Researcher: The target is the effector protein PevD1 from Verticillium dahliae: APASPGSTGAPPDPNMYENIDIADFNVRKGEDGTIKYVNFKLSGDDADGLLCEAQNPGLPSNVITCGESKYRFALSSGKQYEFALSLYHELGLAVGFYGTGEIFTHCRAGGLGDFICQQQNPTTIVIDSLPDAPAEA

The starting antibody Fv, numbered sequentially along each chain, is: VH: QVQLVQSGAEVKKPGASVKVSCKASGYGFTVELINWMRQAPGQGLEWMGWIFTMLKTPKYADKFQGRVTFTLDTSISTAYMELSRLRSDDTAVYYCARTEKELGHALAYWGQGTLVTVSS VL: DVVMTQSPLSLPVTLGQPASISCRSSQSLVYGNGDNLLHWYLQKPGQSPQLLIYKASNRFSGVPDRFSGSGSGTDFTLKISRVEAEDVGVYYCMQSLQTPFTFGQGTKLEIK

This is the structural model for those sequences.
């Protein structure tokens, strides 16, 4: 979350961040670890249950747009957990919120030597702006 | 283990251009800002700008606007800085460095630096 | 542009003694979530800068506990409780609240 214990104690300005709820995140991977498919539902300020998905995305993946929306994601390895999601919400030309969060999954056999890794916990990723210049003088 | 490795030193004449590379290893490019700084001999650090790797969009310090270009080749995890119309006062060590968003965009990982000498 | 002012610019210190470096910004460095976006770096002779302290007071991985940072808003301090020979170099503060990212002038620490 943008607010941290031990800082000023003031609540964060709600226009400075967005909470992105990730639901039903899952990955199909092969025996060699190759990521065959990723999908999840994304809910935020401009989306409710938006499907985000990719075939053979790689790890780390390229940037992938969720449907016809202004939300984008990239899949990567996490520091603590196997998978992390990086998210971007485009709010204007070269303006948007971004952030990264890890998704706790449990993997089980998925047939044909594949594994299915399923999200275990509700997960919210907080996204906020890039550092920006003051208004042009 | 995150490591940024830059291309070797360059000697250029005034009016030429230089292109410095910055290759990430120990991870592929993800979502971060790759920053470029320079340091003239005996002087402090000067921020030149960054490139946001997710969108490949650059932000340039006003001083360098129009003379510098940042690019990426994500297939080889490499960022580039090209500075044109070089002058003798562009002689400096050029650094790439990666911010960490969770650290408040502190510059956590730095390349080893690339000396660019501009002389007639 | 946010102006970062360091003092002193030259800091001769006796080995084993404490050292203190001040950094002042021309505007508050508090981000909307309460974090102070002020960072400290050490550039040892012949090396690239390395991160010491992030967000005013947090030691980066591998940094000895003799280094500490404090302050908020516009006034920040880096302290070394007992200076060692390996601490020689130039110390910079930097703000990341807004572009352009700006550095202080540097403080050269030397053993006298």

Modeller: All structures and binding outcomes here are computational predictions, and none comes from an assay.

Researcher: With H: and L: marking the binder's heavy and light chains, and target residues unprefixed, summarise the binding consequence of L:G32R.

Modeller: Predicted binding is probably reduced, so the starting design remains the baseline. The glycine in CDR-L1 only grazes P12, D13 and M16. Arginine lies against P14, N15 and Y17 and forms a salt bridge with D128. These added contacts look favorable and do not explain the likely loss.

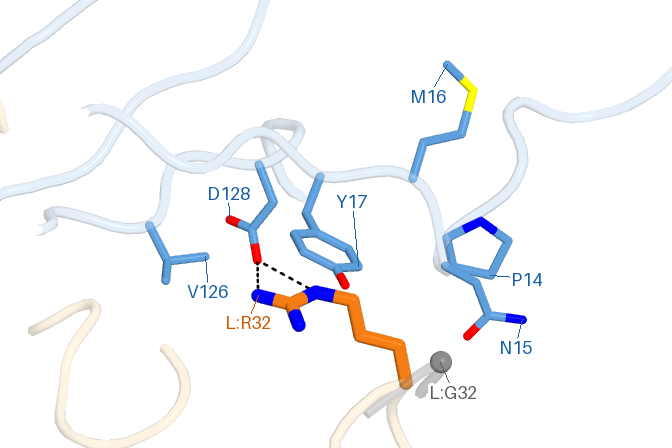
L:G32R is shown near N15, Y17 and D128, with the old residue gray, the new side chain orange and target residues blue. Only one of the repeated predictions is pictured each time, with dashes for its possible hydrogen bonds; the text goes by what most predictions agree on, which may be fewer bonds.

Researcher: Evaluate the effect of L:G32I on affinity.

Modeller: There is no discernible effect on predicted affinity, and glycine stays. Isoleucine meets P2, while L:Y31 and L:N33 gain hydrogen bonds to the backbone of A1. H:K101 loses its hydrogen bond to the Y98 backbone, which may offset those gains at the target's N-terminus.

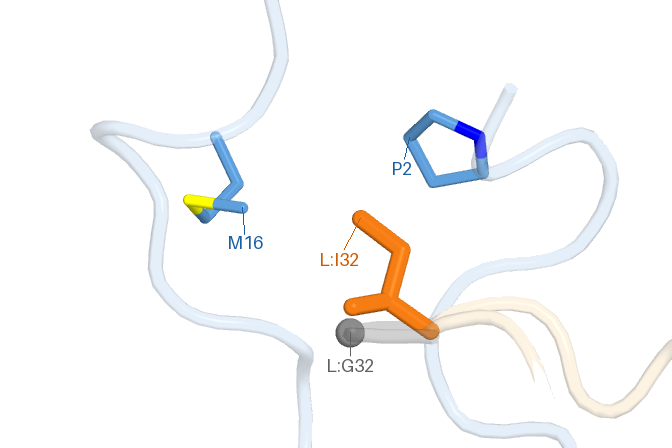
L:G32I is shown with target residues P2 and M16.

Researcher: If we swap in H:M54I/L:Y31I, does the binder hold on any differently?

Modeller: Yes, its predicted hold is far weaker, and both edits are dropped. In the baseline, H:M54 in CDR-H2 nestles among V63, R72, F73, L87 and Y88, while L:Y31 in CDR-L1 contacts M16 and hydrogen-bonds to D128. The variant cannot be placed reliably on the target. Branched isoleucine lacks both methionine's flexible reach and tyrosine's hydroxyl, so either edit could be responsible.

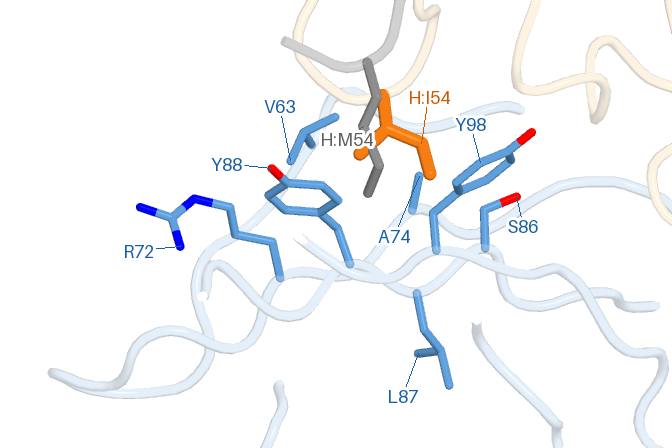
H:M54I is shown with target residues including V63, R72, L87 and Y88.

Researcher: What does H:V31S/L:N33F mean for binding?

Modeller: Predicted binding is slightly enhanced, and this variant becomes the baseline. In CDR-H1, H:V31 rests against the strand residue S86, whereas serine hydrogen-bonds to it. In CDR-L1, L:N33 only skims S4, S7 and P12, whereas phenylalanine lies against P11 and P12. A hydroxyl suits a polar partner and aromatic rings suit prolines, so either edit may help.

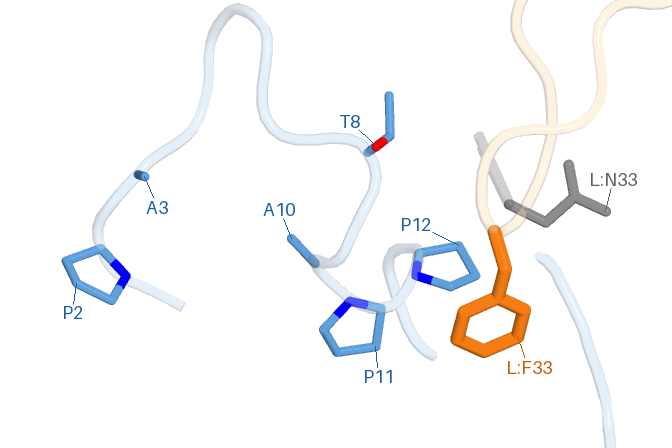
L:N33F is shown with target residues including A10, P11 and P12.

Researcher: How does H:M54L/H:H105T/L:T99K affect affinity?

Modeller: Predicted affinity falls sharply, so the baseline stands. Before the edits, H:M54 sits in its patch around Y88, H:H105 in CDR-H3 hydrogen-bonds to Y98 and touches P131, and L:T99 in CDR-L3 contacts D132. No dependable arrangement emerges for the variant, so the loss cannot be traced to a particular edit.

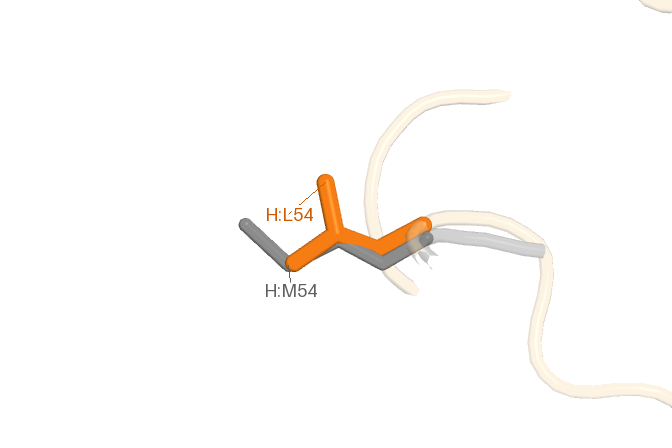
H:M54L is shown with the old binder laid onto the new pose and no target residue close enough to draw.

Researcher: Does H:F52I/H:K101N/L:F33H change the binder's hold?

Modeller: Yes, it is predicted to hold far less well, and none of these edits is kept. H:F52 in CDR-H2 normally lies against Y88, Y98 and L130. H:K101 in CDR-H3 bonds to the Y98 backbone and forms a salt bridge with D128, and L:F33 covers P11 and P12. The new contacts are too uncertain to describe, but losing aromatic surface and a positive charge could both matter.

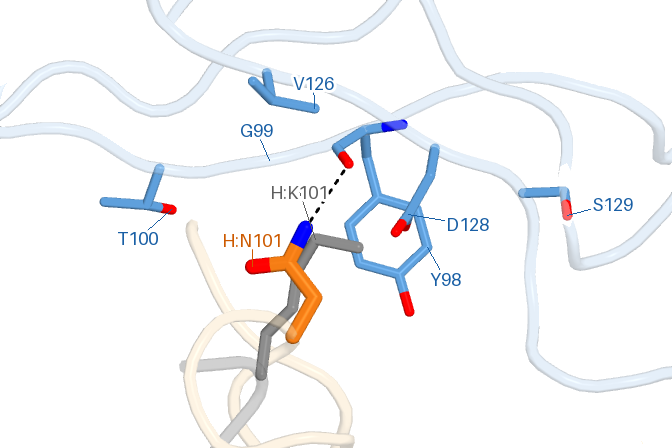
H:K101N is shown with target residues including Y98, G99 and D128.

Researcher: Summarise the binding consequence of H:L33Y/H:H105F/L:T99K.

Modeller: Predicted binding is greatly reduced, leaving the baseline unchanged. H:L33 in CDR-H1 and H:H105 both meet P131, with L:T99 next door on D132. Tyrosine might crowd this target loop, and phenylalanine cannot reproduce histidine's hydrogen bond to Y98. With no trustworthy placement of the variant, these remain guesses, and the lysine may also contribute.

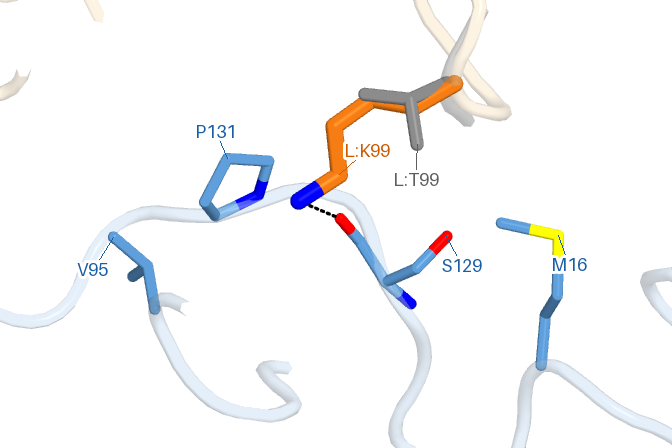
L:T99K is shown with M16, V95, S129 and P131, with the old binder laid onto the new pose.

Researcher: Evaluate the effect of H:H105R alone on affinity.

Modeller: Computed affinity decreases greatly, so histidine stays. Arginine keeps the P131 contact but loses the hydrogen bond to Y98. The binder shifts, gaining CDR-H1 contacts with S77, G78 and S86 while losing those of H:W50 with L130 and H:K101 with G99, along with the L:Y31 hydrogen bond to D128. A long, charged side chain seems a poor substitute for a hydrogen-bonding ring here.

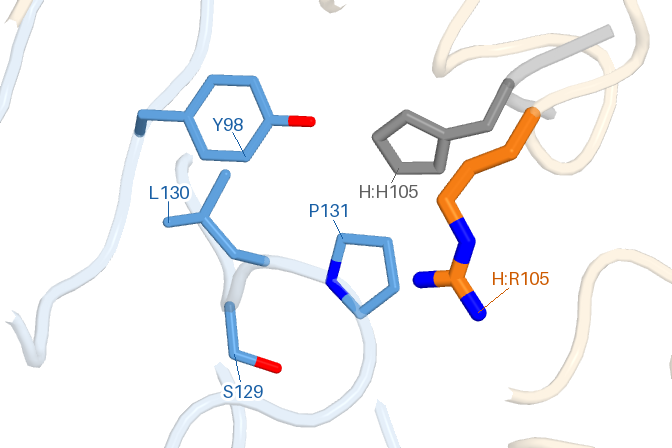
H:H105R is shown with target residues Y98, S129, L130 and P131.

Researcher: If we swap in H:L33F/H:K101Q/L:G32R, is the hold any different?

Modeller: Yes, the modelled hold weakens, and the variant is set aside. H:F33 adds Y98 to the existing P131 contact. H:Q101 keeps the bond to the Y98 backbone but replaces the D128 salt bridge with a hydrogen bond, while L:R32 pairs with D128 instead. The binder moves, separating H:F52 from Y88 and breaking the H:H105 bond to Y98. The new contacts apparently fail to compensate, though no single edit can be blamed.

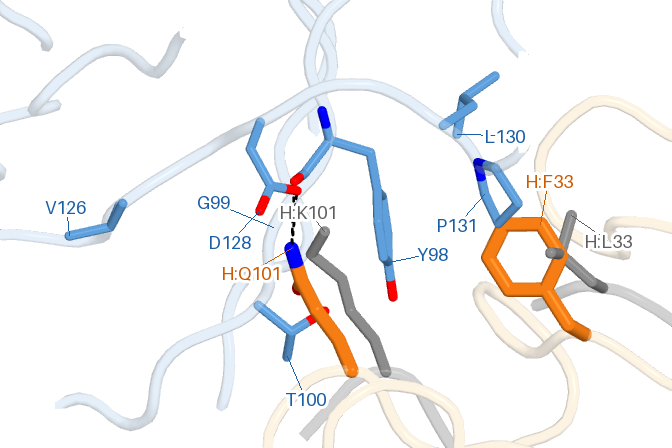
H:K101Q and H:L33F are shown with target residues including Y98, D128 and P131.

Researcher: What is the binding consequence of L:F33W?

Modeller: Predicted binding is enhanced, and tryptophan joins the baseline. It keeps phenylalanine's contacts with P11 and P12 and extends to Y17 and V126. The larger ring system spans the target's N-terminal region and a strand, which may help, although the gain need not come from those contacts alone.

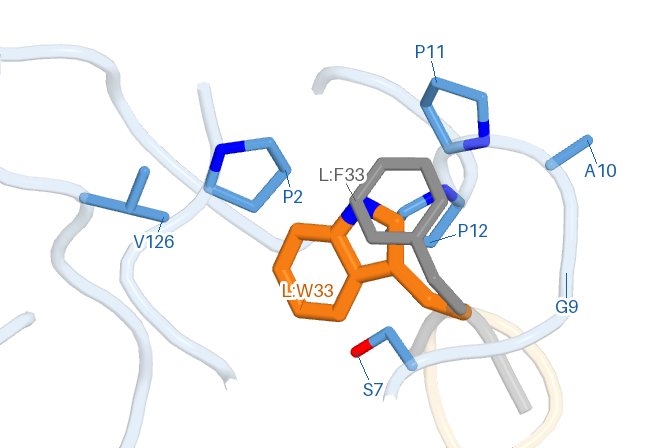
L:F33W is shown with target residues including P11, P12 and V126.

Researcher: What does L:W33K do to affinity?

Modeller: Predicted affinity is about the same, and tryptophan is retained. Lysine gives up P11, P12, Y17 and V126 without finding a stable partner. Elsewhere, H:Y27 gains hydrogen bonds to the backbones of S77 and G78, while H:S31 loses one to T100. Those distant changes may compensate, but the contacts give no clear explanation. A ring here appears dispensable.

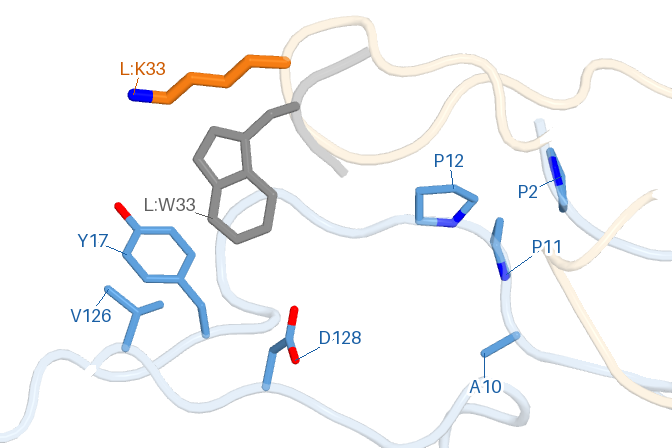
L:W33K is shown with target residues including P11, P12, Y17 and V126.

Researcher: Does the binder hold on differently with H:S31A/H:K59R/H:E102Y?

Modeller: Yes, it is predicted to hold on better, and all three edits enter the baseline. H:A31 gives up serine's hydrogen bonds to S86 and T100 and only brushes the target. H:R59 in CDR-H2 preserves lysine's salt bridge with D132. In CDR-H3, H:E102 has no lasting partner, whereas tyrosine hydrogen-bonds to the backbones of T100 and V126. That is the most visible gain, but this variant cannot show which edit matters.

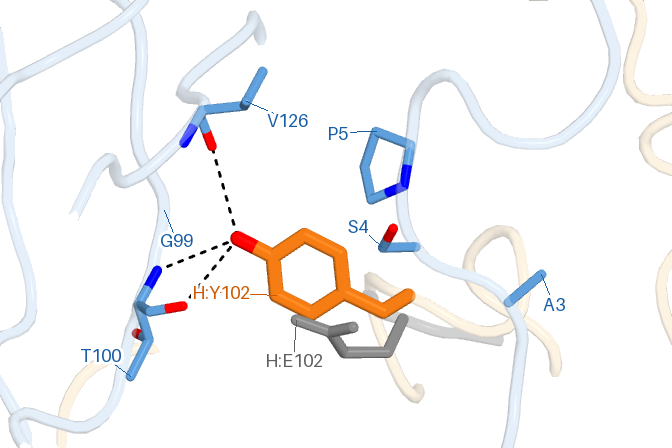
H:E102Y is shown with target residues including P5, T100 and V126.

Researcher: Summarise what H:Y102T does to binding.

Modeller: Predicted binding is essentially unaltered, and the baseline keeps tyrosine. The shorter threonine loses the bonds to T100 and V126 and makes no persistent contact, while H:Y27 gains a hydrogen bond to K79. This suggests that tyrosine's backbone bonds contribute little or are easily offset.

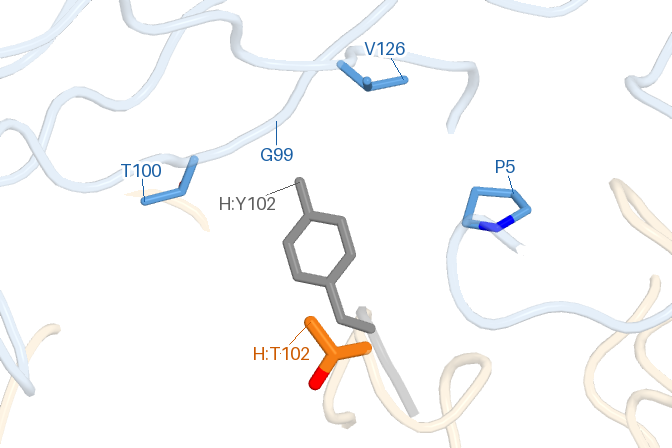
H:Y102T is shown with target residues P5, G99, T100 and V126.

Researcher: Evaluate the effect of L:W33Y/L:F101M on affinity.

Modeller: Predicted affinity decreases, so neither edit is kept. L:Y33 loses Y17 but retains P11 and P12, reaches P2, and hydrogen-bonds to the backbones of A10 and P11. In CDR-L3, methionine touches P131 as phenylalanine does. However, H:W50 slides from L130 to P131 and D132, and H:H105 loses its bond to Y98. That lost bond may matter, though the edits' effects cannot be separated.

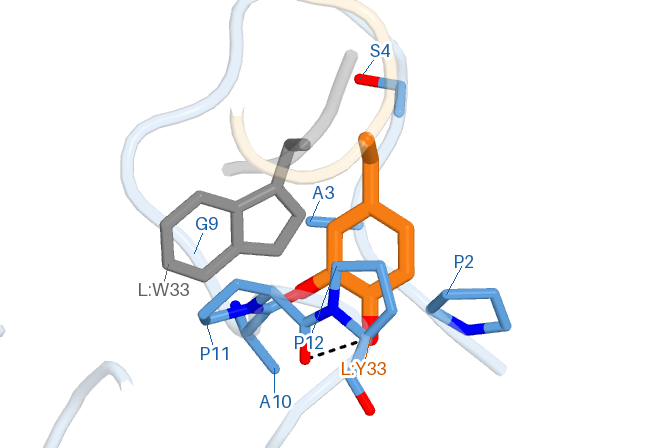
L:W33Y is shown with target residues including P2, A10, P11 and P12.

Researcher: If we swap in H:H105W, does the hold change?

Modeller: Not really; the predicted hold is much as before, and histidine remains. Tryptophan preserves both the Y98 hydrogen bond and the P131 contact, plausibly because it too offers a ring with an NH group. H:W50 again trades L130 for P131 and D132, so that movement by itself seems tolerable.

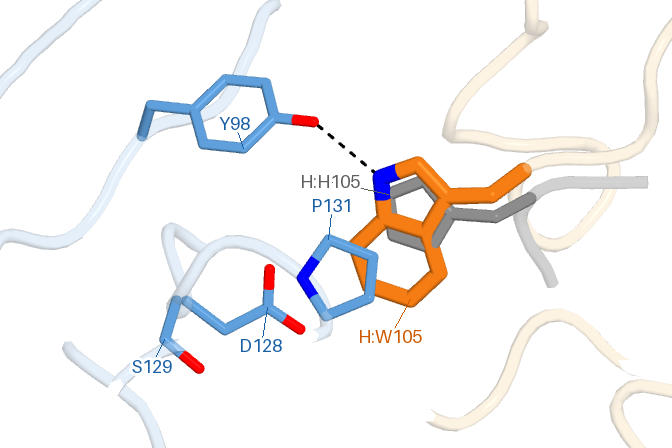
H:H105W is shown with target residues Y98, D128, S129 and P131.

Researcher: What is the binding consequence of H:Y102E/L:W33K?

Modeller: Binding is expected to be about the same, so the baseline stays. Glutamate forfeits the bonds to T100 and V126, and lysine keeps Y17 but leaves P11 and P12. New hydrogen bonds from H:W50 to the P131 backbone and from the L:G32 backbone to N15 may compensate. Tolerating glutamate again hints that H:S31A or H:K59R contributes to the earlier gain, though neither is tested alone.

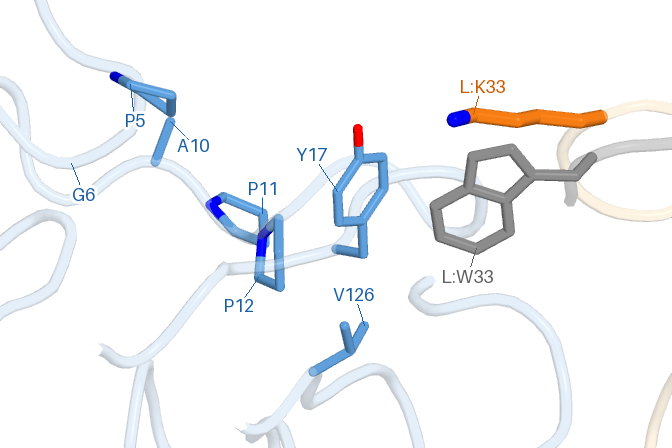
L:W33K is shown with target residues including P11, P12 and Y17.

Researcher: Which design is best overall?

Modeller: The one carrying H:V31A/H:K59R/H:E102Y/L:N33W, which has a confidently modelled interface and is predicted to bind far better than the start. Its sequence is: VH: QVQLVQSGAEVKKPGASVKVSCKASGYGFTAELINWMRQAPGQGLEWMGWIFTMLKTPRYADKFQGRVTFTLDTSISTAYMELSRLRSDDTAVYYCARTEKYLGHALAYWGQGTLVTVSS VL: DVVMTQSPLSLPVTLGQPASISCRSSQSLVYGWGDNLLHWYLQKPGQSPQLLIYKASNRFSGVPDRFSGSGSGTDFTLKISRVEAEDVGVYYCMQSLQTPFTFGQGTKLEIK

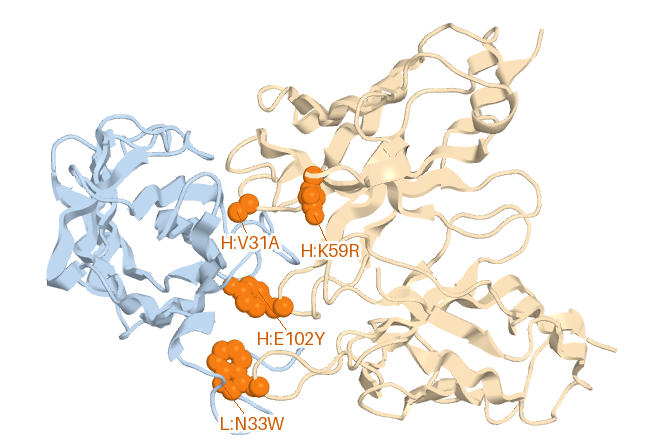
The whole final complex is shown with the target pale blue, the binder pale orange and the side chains that differ from the start as orange spheres.

Researcher: What does PevD1 want from a binder?

Modeller: The predictions favor a hydrophobic and aromatic core over the strand residues Y88 and Y98 and the loop at L130 and P131. H:F52, H:M54 and H:L55 cover the strands, while H:L33, H:W50 and L:F101 meet the loop. Around this core, they favor a hydrogen-bonding ring at H:105, histidine or tryptophan, facing Y98. The best designs also match the target's acidic residues, with H:K101 and the L:Y31 hydroxyl at D128 and a positive side chain at H:59 for D132.

Other positions look more permissive. Tryptophan is favored over phenylalanine at L:33, yet lysine does about as well as tryptophan. H:102 accepts tyrosine, threonine or glutamate, and small side chains fit at H:31.

The predictions argue against arginine at H:105 and probably at L:32. Variants replacing H:L33, H:F52, H:M54, H:K101, L:Y31, L:T99 or L:F101 also lose predicted affinity, but always with several edits together, so those cautions are less specific. Overall, the predictions favor preserving the core and its bonds to Y98 and D128 over simply adding contacts.